# Mutating a nanobody against a polymerase nucleotidyl transferase domain

The surface covered by this nanobody lay where the two ends of the target chain met. There the last helix gave way to an extended tail, offering exposed backbone, isoleucine side chains and an arginine, with the amino terminus close by. The target was a polymerase nucleotidyl transferase domain-containing protein from the Bacteroidota/Chlorobiota group.

Target sequence: MNSKEKHIIALIKSKIQGKNPEADIILFGSHARGNANNDSDWDILILLKSSDVSRKLEQEYRHELFDVELETGEPISTFVFSKTDWETNHSVTPLYYNISREGIRI

Starting nanobody: EVQLVESGGGLVQAGGFLRLSCELRGSTVSRYIMAWFRQAPGKEREFVAGMFRNGGTVEFVKGRFTISRDNAKSTVYLQMSSLKPEDTAIYFCARHDDPYIISLTGDGYYWGRGTQVTVSS

All structures and outcomes here were computed, and none was tested at the bench. Residues are numbered sequentially along each chain, without an antibody numbering scheme.

In the starting model, the binder's CDR3 loop ran along the tail. Its Ile102 made backbone hydrogen bonds with target Gly103 and Arg105, and its Leu104 bonded to the Arg105 backbone while resting against target Ile104 and Ile106. Binder Ile101 nestled among target Ile99, Gly103, Ile104 and Arg105, binder Tyr100 leaned on target Ser100, and binder Asp98 formed a salt bridge with Arg105.

In CDR2, Phe52 covered target Arg101, Glu102 and Gly103 at the helix end, and Val58 met target Ile104. Binder Glu59, Phe60 and Lys62 engaged target Met1, with Phe60 also reaching Lys6. This design was the first lead.

## Variant 1: p.Tyr100Glu + p.Ile101Glu

Predicted binding was much weaker with p.Tyr100Glu + p.Ile101Glu. The nanobody could no longer be placed reliably on the target. Putting a charge into the largely nonpolar seat of binder Ile101 was probably costly, although losing the tyrosine may also have mattered.

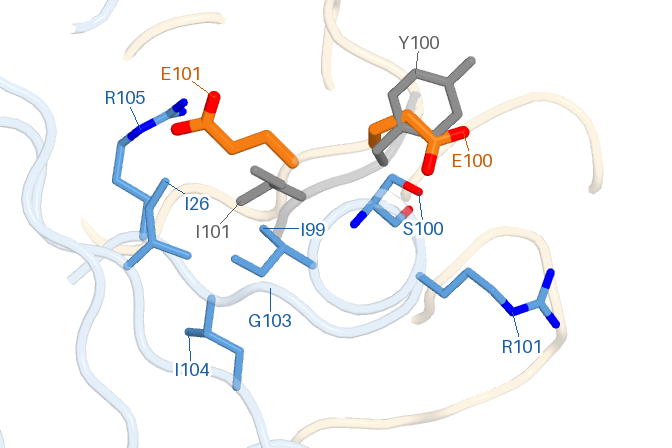
Binder p.Tyr100Glu + p.Ile101Glu overlaid on the earlier pose near target Ile99, Ser100 and Arg105, with old side chains gray, new ones orange and target residues blue. Only one of the repeated predictions is pictured each time, with dashes for its possible hydrogen bonds; only those that persist from model to model count as bonds in the text.

## Variant 2: p.Ser103Leu

The mutation p.Ser103Leu was predicted to impair binding severely. Binder Ser103 had only grazed target Arg105, so its contacts did not explain why no dependable binding mode remained.

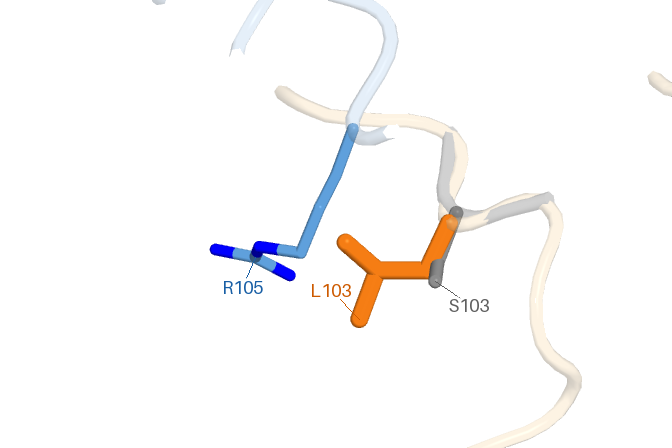
Binder p.Ser103Leu overlaid on the earlier pose beside target Arg105.

## Variant 3: p.Tyr100Leu + p.Ile101Val

Together, p.Tyr100Leu + p.Ile101Val were predicted to be tolerated, leaving binding about the same. Leucine kept the contact with target Ser100 and added Tyr96, while the shorter valine held target Gly103 and Arg105 but lost Ile99 and Ile104. Gain and loss may have balanced, and the pair was not carried forward.

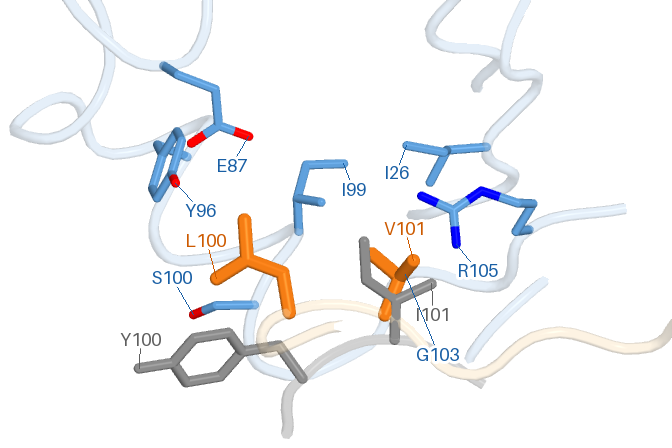
Binder p.Tyr100Leu + p.Ile101Val among target Tyr96, Ser100, Gly103 and Arg105.

## Variant 4: p.Val58Leu + p.Ile102Ser

With p.Val58Leu + p.Ile102Ser, the modelled interaction got far weaker. Binder Val58 had touched target Ile104 and binder Ile102 had paired with the tail, but the new complex was too uncertain to read. Serine favors an extended backbone less than isoleucine does, which may have loosened the pairing; the larger leucine could also have contributed.

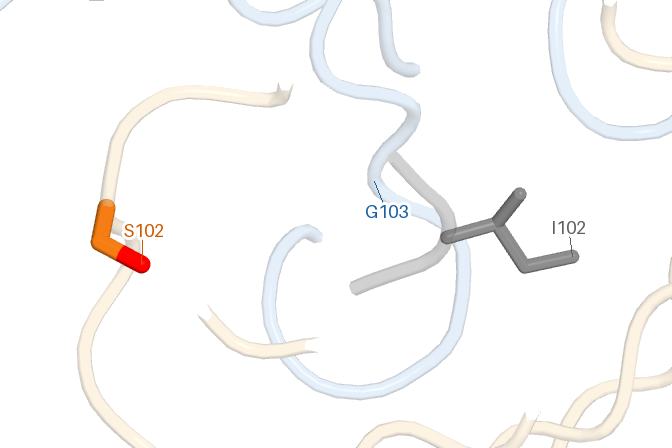
Binder p.Ile102Ser superimposed on the earlier pose beside target Gly103.

## Variant 5: p.Phe52Leu

In CDR2, p.Phe52Leu was predicted to be highly damaging. The ring had covered target Arg101, Glu102 and Gly103, and with leucine no convincing arrangement emerged. Leucine perhaps lost the ring's broad contact without offering a polar group in exchange.

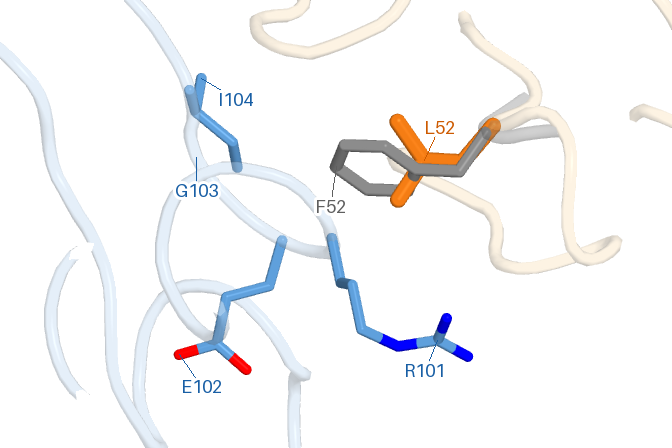
Binder p.Phe52Leu superimposed on the earlier pose near target Arg101, Glu102 and Gly103.

## Variant 6: p.Phe52Asn

At the same position, p.Phe52Asn was predicted to improve binding. Asparagine traded the ring's contacts for a hydrogen bond to the backbone of target Arg101, and binder Ile101 gained a contact with target Ile26. The last turn of a helix leaves carbonyl oxygens unpaired, so a hydrogen-bond donor plausibly suited this spot. This variant became the current lead.

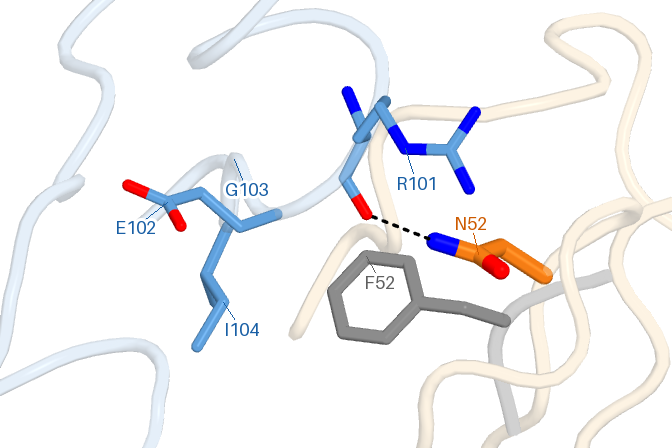
Binder p.Phe52Asn facing target Arg101, Glu102 and Gly103.

## Variant 7: p.Asn52Arg + p.Gly106Ser

Predicted binding was stronger with p.Asn52Arg + p.Gly106Ser. The long arginine side chain hydrogen-bonded to the backbone of target Arg101, Glu102 and Gly103 and lay against Arg101 and Glu102, while binder Ile101 lost target Ile26. Binder position 106 made no lasting target contact before or after, so arginine was the likelier cause, though it was not tested alone. Both mutations passed into the current lead.

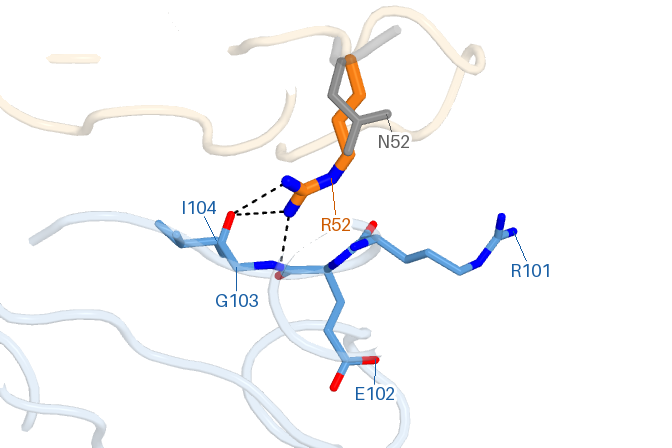
Binder p.Asn52Arg facing target Arg101, Glu102 and Gly103.

## Variant 8: p.Ser103Leu + p.Thr105Asp

Against the new lead, p.Ser103Leu + p.Thr105Asp weakened the modelled interaction. Both positions had been marginal; now leucine pressed against target Arg105 and aspartate formed a salt bridge with target Lys13. However, binder Asp98 lost its bridge to Arg105, which may have outweighed the new contacts.

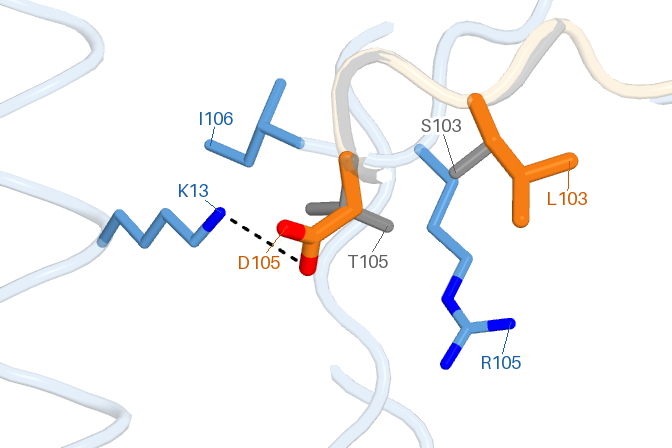
Binder p.Ser103Leu + p.Thr105Asp near target Lys13, Arg105 and Ile106.

## Variant 9: p.Tyr100Leu + p.Thr105Ile

The pair p.Tyr100Leu + p.Thr105Ile was predicted to impair binding. Leucine still met target Ser100, and isoleucine, like threonine, only brushed target Lys13, Arg105 and Ile106. The contacts left this decline unexplained.

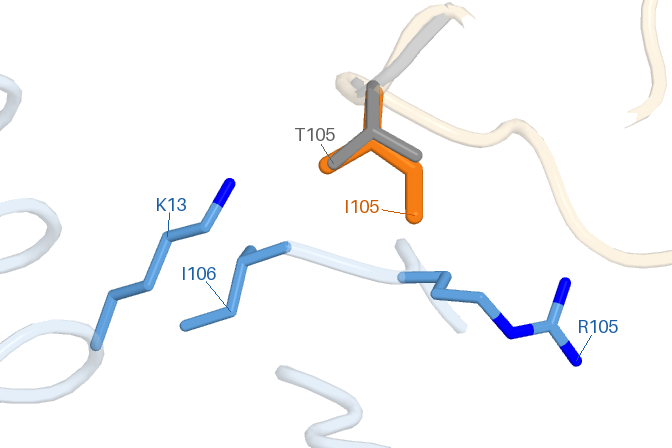
Binder p.Thr105Ile near target Lys13, Arg105 and Ile106.

## Variant 10: p.Arg52Asn + p.Ile101Thr

Combining p.Arg52Asn + p.Ile101Thr made predicted binding much weaker. Asparagine retained only the bond to the target Arg101 backbone, and threonine touched only target Gly103, giving up Ile99, Ile104 and Arg105. Hydrogen bonding and nonpolar contact thinned together, so either could have been responsible.

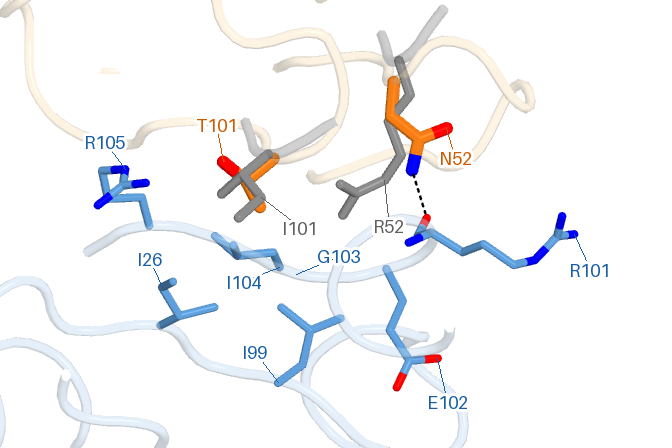
Binder p.Arg52Asn + p.Ile101Thr with target Ile99, Arg101, Gly103 and Arg105.

## Variant 11: p.Ile101Lys + p.Ser103Trp

The mutations p.Ile101Lys + p.Ser103Trp were predicted to be very damaging. Lysine touched target Ile26 and Gly103 but left the rest of the isoleucine's seat, while tryptophan settled against target Arg105. Binder Asp98 lost its salt bridge, and binder Arg52 let go of target Arg101. As in variant 8, bulk at binder position 103 may have competed with Asp98 for Arg105.

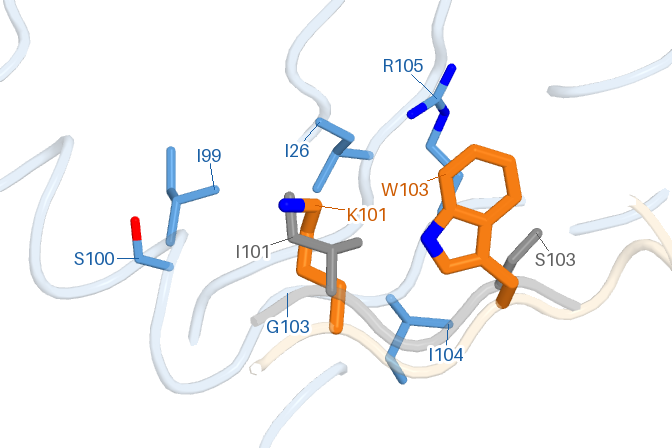
Binder p.Ile101Lys + p.Ser103Trp with target Ile26, Gly103 and Arg105.

## Variant 12: p.Ile102Thr

The modelled interaction got weaker with p.Ile102Thr. In the current lead, binder Ile102 bonded only to the backbone of target Arg105. Threonine added a backbone bond with target Gly103, but binder Arg52 lost its bond to target Arg101, suggesting that a shift in CDR3 could disturb CDR2.

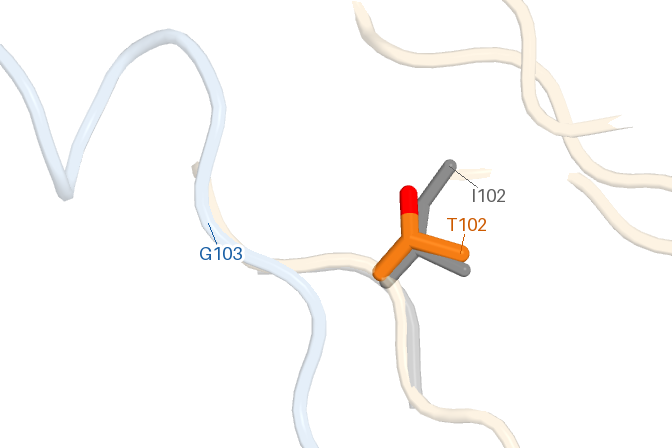
Binder p.Ile102Thr beside target Gly103.

## Variant 13: p.Ile102Phe

With p.Ile102Phe, predicted binding was far weaker. The backbone bond with target Arg105 persisted and one with Gly103 appeared, so the contacts did not account for the drop. Isoleucine and threonine both branch at the beta carbon, which favors extended backbones and might explain why threonine cost less.

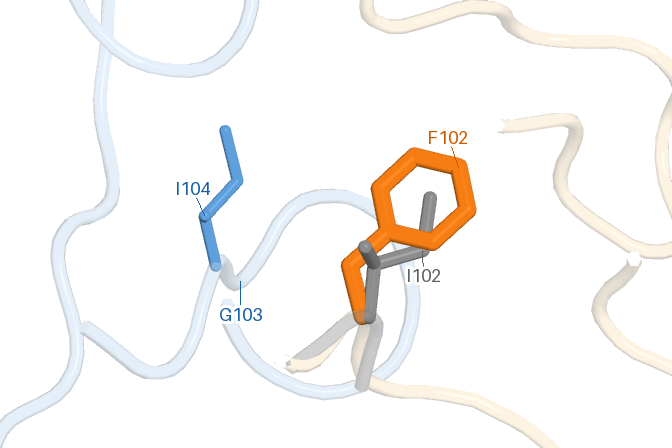
Binder p.Ile102Phe beside target Gly103 and Ile104.

## Variant 14: p.Ile101Glu + p.Ser103Asp

Introducing p.Ile101Glu + p.Ser103Asp was predicted to impair binding greatly. Both original residues lay near the positively charged target Arg105, yet the acidic pair produced no trustworthy placement. As in variant 1, stripping water from a glutamate in the isoleucine's seat was a plausible penalty.

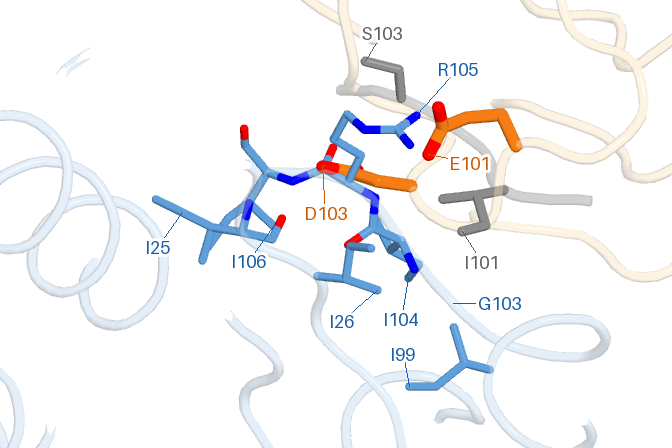
Binder p.Ile101Glu + p.Ser103Asp overlaid on the earlier pose near target Ile26, Ile99 and Arg105.

## Variant 15: p.Tyr100Gly + p.Ile101Gln

After p.Tyr100Gly + p.Ile101Gln, the modelled interaction was much weaker. Glycine scarcely reached target Ser100, glutamine met only target Ile26 and Gly103, and binder Asp98 lost its salt bridge. Even an uncharged polar residue seemed a poor substitute for isoleucine, although glycine may also have made the loop floppier.

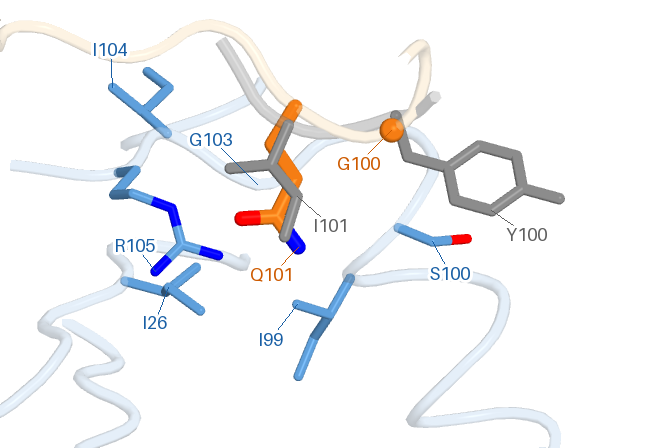
Binder p.Tyr100Gly + p.Ile101Gln among target Ile26, Ser100 and Gly103.

## Variant 16: p.Arg52Asn + p.Thr105Ile

The combination p.Arg52Asn + p.Thr105Ile was predicted to be severely damaging. Asparagine bonded to the target Arg101 backbone but lost Glu102 and Gly103, while binder position 105 stayed peripheral. This pointed to the value of arginine, though p.Thr105Ile had also accompanied the decline in variant 9.

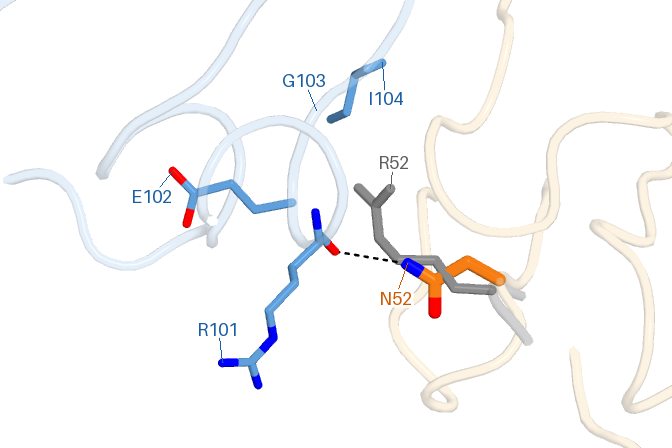
Binder p.Arg52Asn opposite target Arg101, Glu102 and Gly103.

## Variant 17: p.Ile101Thr + p.Leu104Pro

Predicted binding became far weaker with p.Ile101Thr + p.Leu104Pro, and the nanobody's position was left uncertain. Binder Leu104 had supplied both nonpolar contact and backbone pairing with target Arg105. Proline lacks an amide hydrogen and could have broken that pairing, while threonine at binder position 101 had already shed contacts in variant 10.

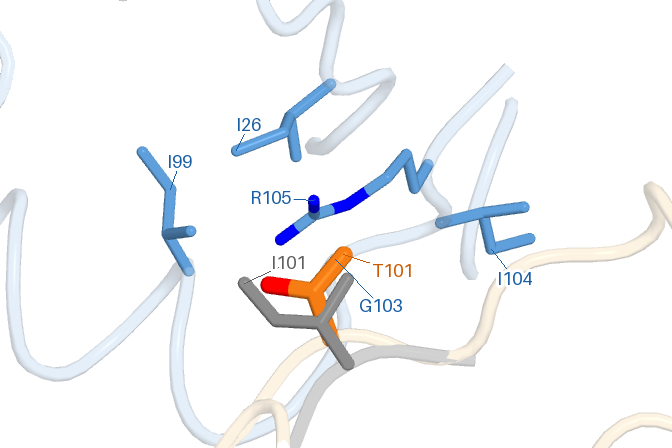
Binder p.Ile101Thr superimposed on the earlier pose near target Ile99, Gly103, Ile104 and Arg105.

## Variant 18: p.Ile101Arg

On its own, p.Ile101Arg was predicted to impair binding severely. Arginine kept target Gly103 and reached Ser100 but abandoned Ile99, Ile104 and Arg105. This variant isolated the position, supporting the inference that its seat suited a compact hydrophobic group better than a long, charged one.

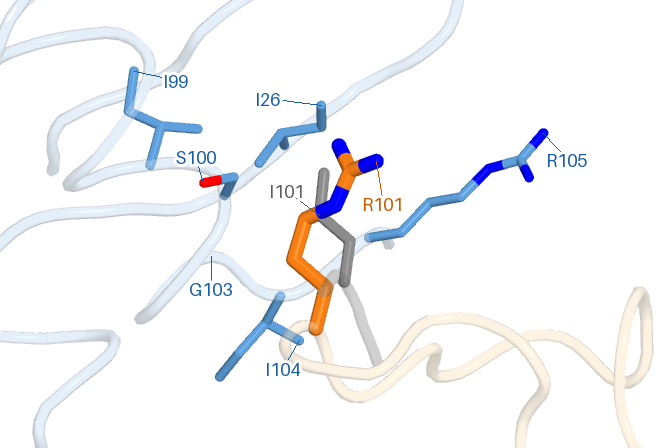
Binder p.Ile101Arg among target Ile99, Ser100, Gly103 and Arg105.

## Variant 19: p.Arg52Asn + p.Tyr100Arg

With p.Arg52Asn + p.Tyr100Arg, the modelled interaction got weaker. The new arginine exchanged contact with target Ser100 for a salt bridge to Glu87, but asparagine only skimmed target Arg101, and binder Ile101 swapped target Ile104 for Ile26. The added charge pair apparently did not repay the bonds lost at the helix end.

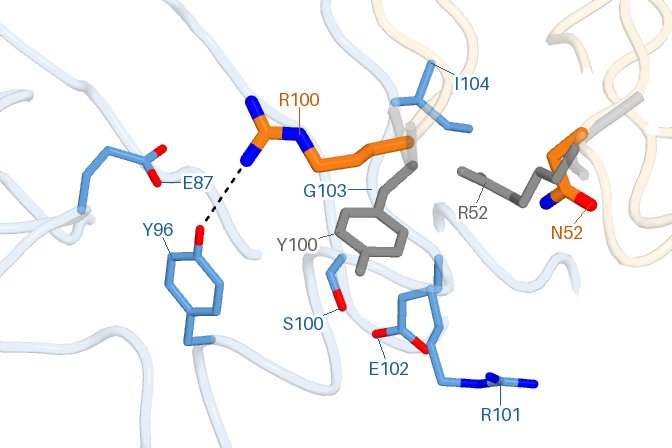
Binder p.Arg52Asn + p.Tyr100Arg with target Glu87, Ser100, Arg101 and Glu102.

## The final design and what the target favored

Variant 7 was the best design overall, differing from the start by p.Phe52Arg + p.Gly106Ser. Its predicted binding was much stronger than that of the starting nanobody, though confidence in the modelled interface was moderate.

Final nanobody: EVQLVESGGGLVQAGGFLRLSCELRGSTVSRYIMAWFRQAPGKEREFVAGMRRNGGTVEFVKGRFTISRDNAKSTVYLQMSSLKPEDTAIYFCARHDDPYIISLTSDGYYWGRGTQVTVSS

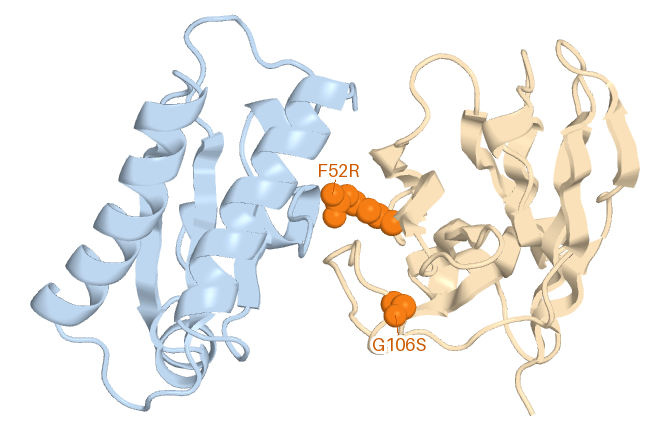
The final complex, with the target pale blue, the binder pale orange and the side chains changed by p.Phe52Arg + p.Gly106Ser as orange spheres.

The predictions favored a hydrogen-bond donor at binder position 52, preferably arginine, facing the exposed backbone at the target's helix end. Along the tail, they favored a compact hydrophobic residue at binder position 101 and isoleucine at 102. The best model also kept binder Leu104 paired with the tail, Asp98 bridged to target Arg105, and Val58, Glu59, Phe60 and Tyr100 making supporting contacts, although none of these was mutated alone.

The predictions argued against polar or charged residues at binder position 101, leucine at 52, threonine or phenylalanine at 102, bulky side chains at 103 and, less certainly, proline at 104. Variants that gained a peripheral salt bridge while losing central contacts were predicted to bind more weakly, so the models favored preserving the hold on the helix end and tail before reaching farther.